Side chains of a nanobody at a NIPSNAP domain

An arginine projected from a strand of the target, a NIPSNAP domain-containing protein from Actinomycetota, into a site formed by helices, strands and a loop. The binder was a nanobody of 117 residues, numbered here sequentially along the chain rather than by an antibody convention. Every structure and every statement about binding below came from computational prediction, not from measurement.

The target sequence was: MAIVQLRRYELVPGTMDDFVAWFPRIVPVRAQYGFEVLFAYADRERNEFTWAVRYDGDLAAYEAQLEVYNASPERAAVFEGQPQRVATMHLALVDPVA

The starting nanobody was: QVQLAESGGGLVQPGGSLRLSCSASGGNKIIYEMGWYRQAPGKQRELVASIIEDEFIITNYADSVKGRFTISRDNVEKRVYLEMNNLKPEDTAVYYCNAESWSADYWGQGTQVTVSS

Computed backbone of the complex, before any changes:
Amino acid sequence: MAIVQLRRYELVPGTMDDFVAWFPRIVPVRAQYGFEVLFAYADRERNEFTWAVRYDGDLAAYEAQLEVYNASPERAAVFEGQPQRVATMHLALVDPVA
Amino acid sequence: QVQLAESGGGLVQPGGSLRLSCSASGGNKIIYEMGWYRQAPGKQRELVASIIEDEFIITNYADSVKGRFTISRDNVEKRVYLEMNNLKPEDTAVYYCNAESWSADYWGQGTQVTVSS
Repeated sequence: MAIVQLRRYELVPGTMDDFVAWFPRIVPVRAQYGFEVLFAYADRERNEFTWAVRYDGDLAAYEAQLEVYNASPERAAVFEGQPQRVATMHLALVDPVA
Repeated sequence: QVQLAESGGGLVQPGGSLRLSCSASGGNKIIYEMGWYRQAPGKQRELVASIIEDEFIITNYADSVKGRFTISRDNVEKRVYLEMNNLKPEDTAVYYCNAESWSADYWGQGTQVTVSS
């Protein structure tokens, strides 16, 4: 059983380069807590950023681990001092097709 | 599982202000989005304002309330607030608190807001 979360962002205008430079710091922390980043890409024409994470487990296990991750000092360290670069955020749990 | 309790509704004159509060209790679900919807008689329920708290904090507002209403959240106490300023008769409705988890949506019982002379 696996949970996949799709994350779609519209960024604040002019912040894509800084966001792309910062974003890779998230990946090892996600992995440490069991969240595999499946892809991450920047759509520079639309100023949008889309990425997805996978967790091996059911929904209850996913929610429990997400709570642990959200409270983690490693996550907090990645976000420390960073301005808010995301203007709109769309989150969904999705089914892989291919 | 998650129980929502609204407060702060009432009768107010045009141009007045109200502050709605919603508390979430019970359950162990992760609530990633909370918000306020409203329903006037004979109309469909519509989003008023929402706040997503995940890796970022994002607020959304209906066009009809932008600049007059402010949504905020108290992360420690699992509460969400709606500050409503410069109220108009068309804001009259039952206001519902909503909370979304990854497995279910939760709704409060509603609180009446009436804007009348």

That arginine was the target's R7. The nanobody approached the site with I30 in CDR1, with I52 and residues 54 to 58 in CDR2, and with W102 and S103 in CDR3. Each variant was made from the working design, the best one up to that point, and compared with it.

The first variant combined I52L, E55F and I57M in CDR2. I52 had rested against the target's M89, and the backbone of I57 had hydrogen-bonded to Q84. E55 had formed salt bridges with the target's R30 and R75, hydrogen-bonded to Y69 and lain against F79. Versus the starting design, the variant was predicted to bind worse, and it yielded no reliable model of the complex. Removing a carboxylate from between arginines was a plausible cause, though the three edits could not be judged separately.

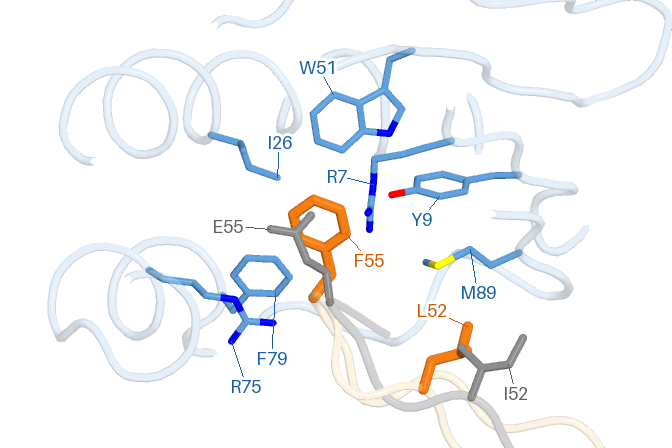
E55F and I52L near the target's R7, R75, F79 and M89, with old side chains in gray, new ones in orange and target residues in blue. Throughout, dashed lines are the polar contacts of just the one model drawn; the description keeps to bonds found in a majority of the models.

The edit E55D shortened the same acid, the partner of R30, R75 and Y69, by one methylene. In comparison to the starting design, this binder showed a gain in predicted affinity, and it became the working design. D55 kept the salt bridges and the hydrogen bond to Y69, and added a salt bridge to the target's R7. The shorter side chain probably placed its charge more centrally among the arginines, with less flexibility to surrender on binding. Elsewhere, the binder's W102 lost touch with Y62.

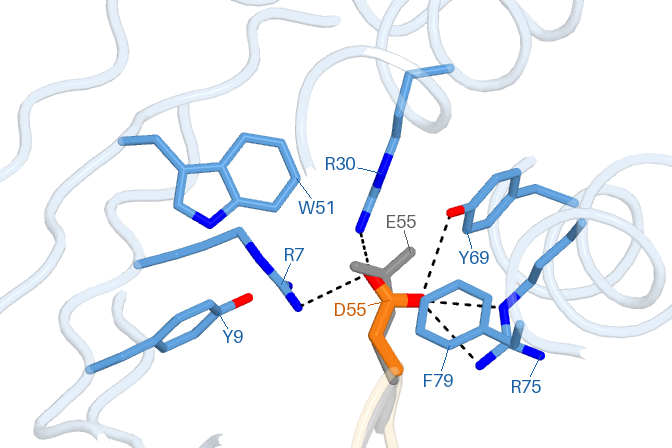
E55D among the target's R7, R30, Y69, R75 and F79.

Next came I30R, D55F and I58L together. I30 had lain against the target's helical E63 and E67, D55 had engaged the arginine cluster, and I58 had covered V86 and M89. The expectation from modelling was that these edits weakened binding greatly, and they were set aside. No dependable binding geometry emerged. A phenyl ring at position 55 could not replace the salt bridges, but the other two edits may have shared in the loss.

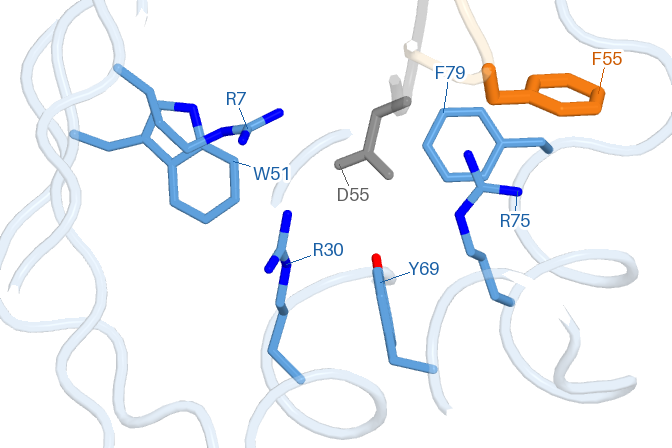
D55F, with the variant laid onto the earlier design's pose, near the target's R7, R30 and R75.

In CDR3, W102F replaced a tryptophan that had lain along the target's strand residues L91, A92 and L93. Where this edit was made, predicted affinity was roughly preserved, and the working design kept W102. The phenylalanine retained L93 and exchanged L91 and A92 for the helical Y62 and L66, while the binder's I58 picked up A87. One hydrophobic patch seemed to serve about as well as the other.

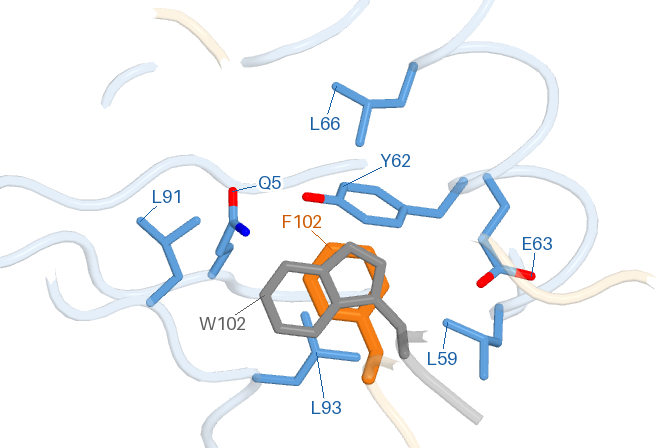
W102F with the target's Y62, L66, L91 and L93.

F56I altered the CDR2 residue that had sat in a pocket lined by the target's Y9, F19, W22, F79, Q84, V86 and M89. Versus the working design, it was predicted to bind far worse and was dropped. The complex could not be modelled with confidence. Isoleucine is hydrophobic too, but it is smaller and branches near the backbone, so it probably could not meet the aromatic walls as a flat ring did.

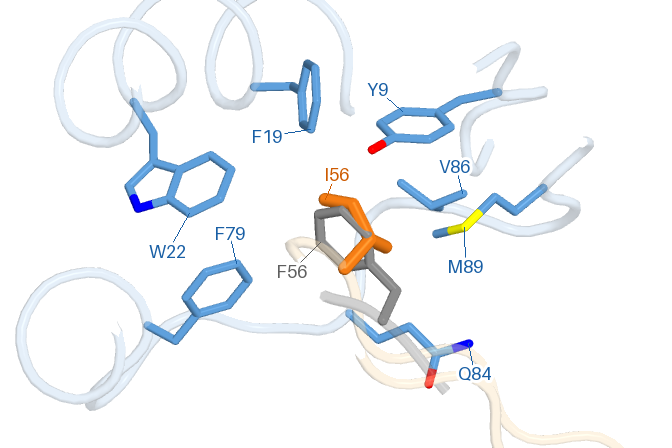
F56I at the target's Y9, F19, W22, F79 and M89.

D54M exchanged a CDR2 aspartate that had formed a salt bridge with the target's R7, made a backbone hydrogen bond to R75, and touched M89 and L91. The binder carrying it showed higher computed affinity than the working design, and took its place. M54 gave up those polar bonds and lay against R7, L66 and L91. The binder's I30 gained a backbone hydrogen bond to E63 and I58 reached A87 and T88, although D55 lost its bond to Y69. With D55 already pairing with R7, a flexible nonpolar chain probably suited the neighboring leucines better than a second acid, which is costly to strip of water.

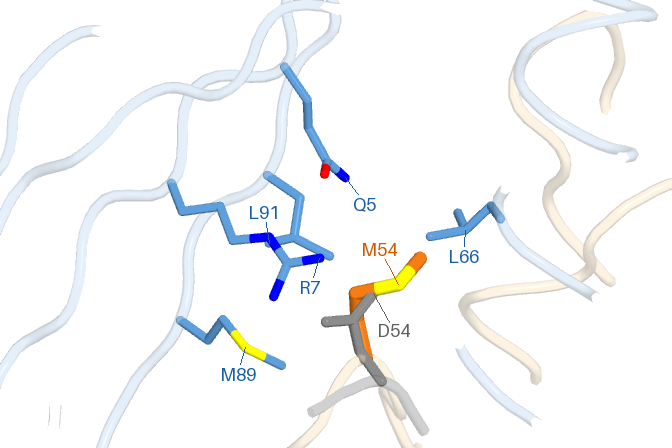
D54M beside the target's R7, L66, M89 and L91.

D55K reversed the charge of the residue that had bridged to the target's R7, R30 and R75. The calculations suggested that it weakened binding severely, so D55 stayed. No credible complex was obtained. Lysine would have removed the salt bridges and brought a positive charge into an already positive site, which made repulsion a likely part of the loss.

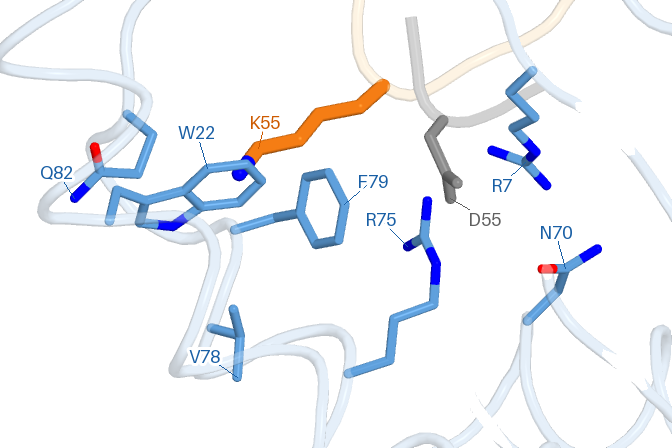
D55K, with the variant laid onto the earlier design's pose, near the target's R7, R75 and F79.

I57N changed a CDR2 residue whose only noted contact had been a backbone hydrogen bond to Q84, in a loop of the target. With this edit, predicted affinity fell steeply, and the variant was discarded without a trustworthy pose. The contacts did not explain this, since asparagine has the same backbone atoms. One possibility was that isoleucine, branched at its β carbon, favored an extended backbone that held the bond and the adjacent F56 in place.

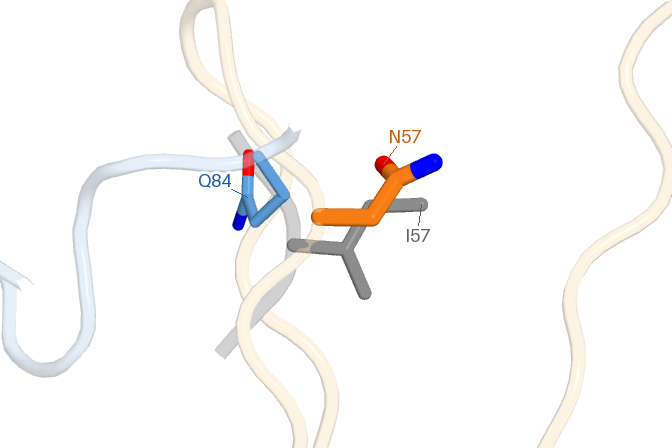
I57N next to the target's Q84.

Another variant brought in three valines through K29V, I57V and I58V. K29, in CDR1, had only grazed the target's E63, I57 had made the backbone bond to Q84, and I58 had lain across V86, A87, T88 and M89. Versus the working design, the variant was predicted to bind better, and all three edits were carried forward. Each valine kept the same partners as the residue it replaced, so the contacts offered no explanation, and no single edit could take the credit. The two CDR2 edits did conserve β-branching.

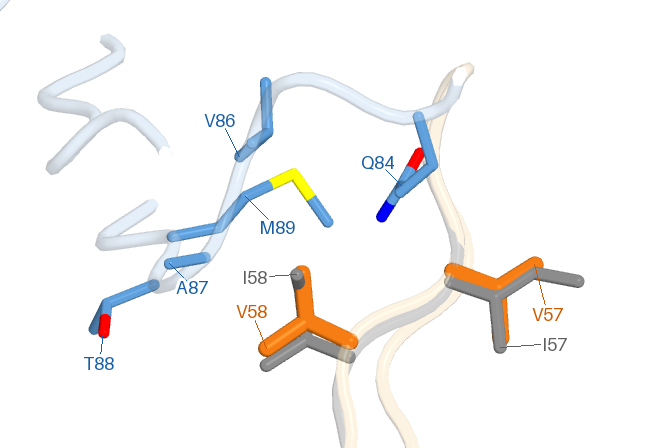
I58V and I57V alongside the target's Q84, V86, A87, T88 and M89.

F56L placed leucine where phenylalanine had met the target's Y9, F19, W22, F79 and their neighbors. In comparison to the working design, this binder showed a large loss of predicted affinity and was not kept. It had no well-defined pose. Leucine branches farther out than isoleucine, yet both fared badly, which suggested that the pocket called for the size and flatness of the phenyl ring as well as its hydrophobicity.

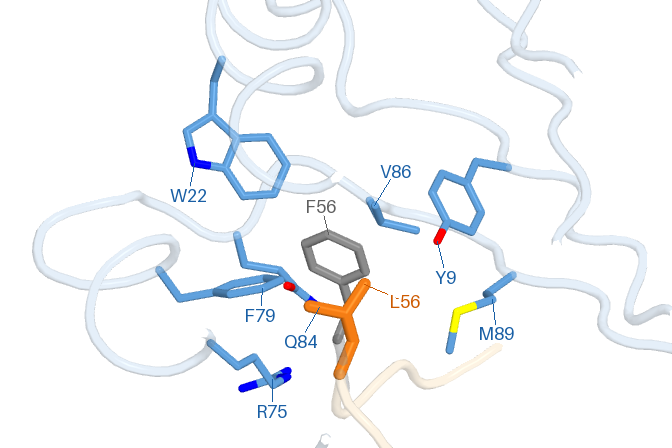
F56L at the target's Y9, W22, F79, V86 and M89.

I30V removed one carbon from the CDR1 residue that had rested on the target's E63, L66 and E67 and made a backbone hydrogen bond to E63. The prediction was that it weakened binding, and I30 was retained. Valine still touched E63 and L66 but lost both E67 and the hydrogen bond. The longer side chain was apparently needed to span these neighboring turns of the helix.

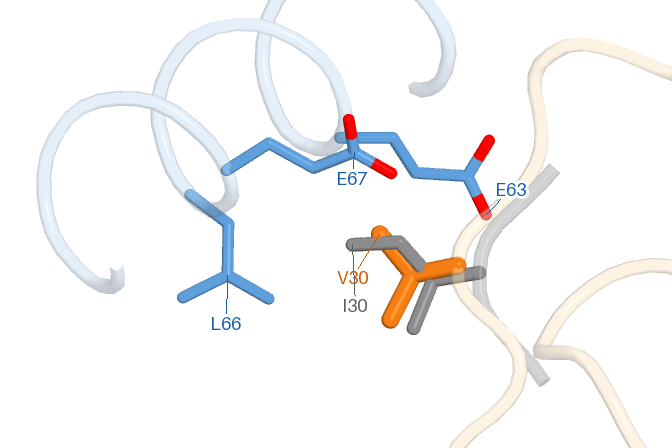
I30V against the target's E63, L66 and E67.

I30V was also tried together with D55S and S103T. I30 had spanned that helix, D55 had held the target's arginines, and S103 in CDR3 had made only glancing contact with L59. Where these edits were made, computed affinity dropped sharply, and none was adopted. The binder could not be placed reliably. Since I30V alone had been less damaging, the neutral serine at position 55 was a natural suspect, although a contribution from S103T could not be excluded.

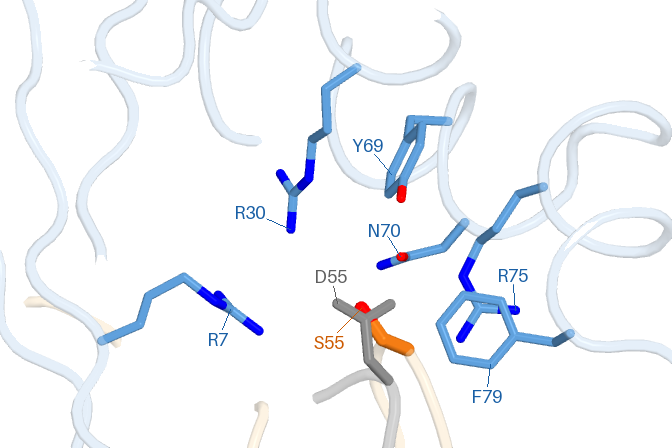
D55S among the target's R7, R30, Y69 and R75.

V57G removed the side chain from the residue whose backbone had bonded to the target's Q84. Versus the working design, it was predicted to bind far worse, and V57 remained. The modelling gave no convincing arrangement of the two proteins. Glycine allows the backbone much more freedom, and the result, like that for asparagine, fitted the idea that a β-branched residue steadied this part of CDR2.

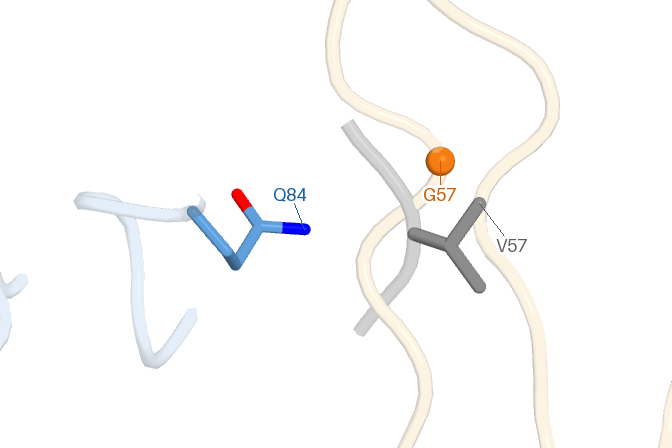
V57G next to the target's Q84.

W102F was then made in the updated working design, where the tryptophan had touched the target's Q5, L59, E63, L91, A92 and L93. The binder carrying it showed essentially no change in predicted affinity, and W102 stayed. F102 gave up L91 and A92 and gained Y62, while the binder's Y32 came into contact with L91. This surface again appeared to accommodate either aromatic side chain through small rearrangements.

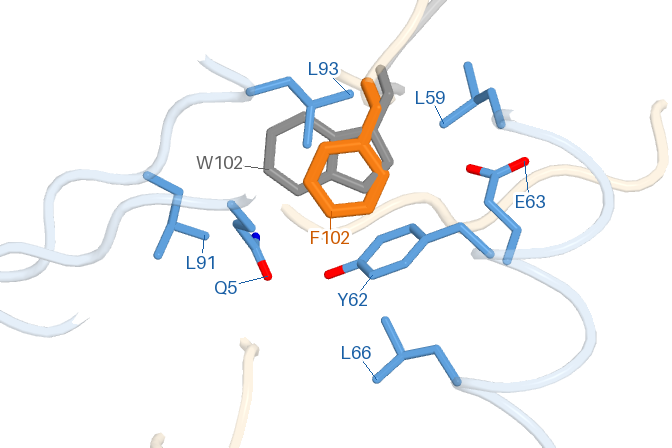
W102F with the target's Q5, L59, Y62, E63 and L93.

A further variant joined I30K, F56W and V57A. I30 had contacted the target's E63, L66 and E67, F56 had occupied the aromatic pocket, and V57 had bonded to Q84. Binding was expected to be much weaker, and the working design stood. K30 formed a salt bridge with E67 but lost E63 and L66. W56 kept the pocket contacts except F19, and A57 kept the backbone bond. Nearby, D55 lost the target's R30, and V58 lost V86 and A87, while the binder's Y32 and W102 gained L91 and Y62, respectively. The larger ring or the unbranched alanine may have shifted CDR2, but the cost could not be divided among the edits.

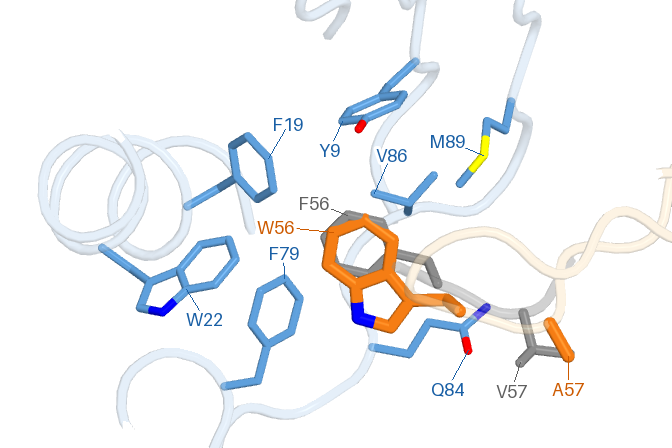
F56W and V57A with the target's Y9, F19, W22, F79 and Q84.

I30S put a small polar residue where isoleucine had covered the target's E63, L66 and E67. With this edit, predicted affinity slipped, and the variant was left behind. Serine touched only E67, and the backbone bond to E63 was gone. The binder's D55 gained hydrogen bonds to Y69 and R75, and W102 traded L59 for Y62, but these changes evidently did not compensate. As with valine, a shorter side chain seemed unable to span the helix.

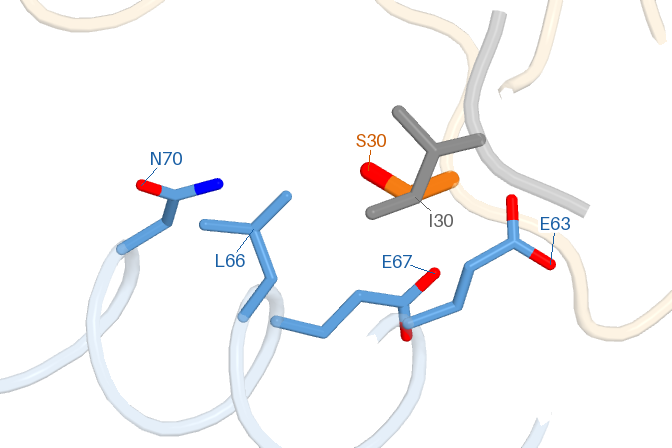
I30S against the target's E63, L66 and E67.

The best design overall carried K29V, D54M, E55D, I57V and I58V. It was predicted to bind far better than the starting nanobody, and its modelled interface was moderately confident.

Its sequence was: QVQLAESGGGLVQPGGSLRLSCSASGGNVIIYEMGWYRQAPGKQRELVASIIEMDFVVTNYADSVKGRFTISRDNVEKRVYLEMNNLKPEDTAVYYCNAESWSADYWGQGTQVTVSS

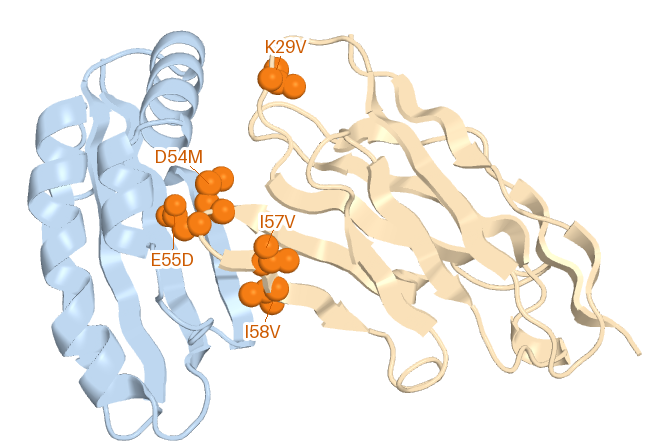
The whole final complex, with the target in pale blue, the binder in pale orange and the side chains that differ from the start as orange spheres.

For this target, the predictions favored an interface centered on CDR2. Position 55 of the binder called for an acid, preferably aspartate, to meet the target's R7, R30 and R75, and position 56 for phenylalanine in the pocket around Y9, W22 and F79. Methionine was preferred to aspartate at position 54, beside L66 and L91. A β-branched residue suited position 57, whose backbone bonded to Q84, and valine served at position 58 along V86 to M89. At the flanks, the models favored isoleucine at position 30 and accepted tryptophan or phenylalanine at 102. They argued against a positive charge at 55, where neutral residues also fared poorly in combination with other edits, and against isoleucine or leucine at 56, glycine or asparagine at 57, and shorter side chains at 30.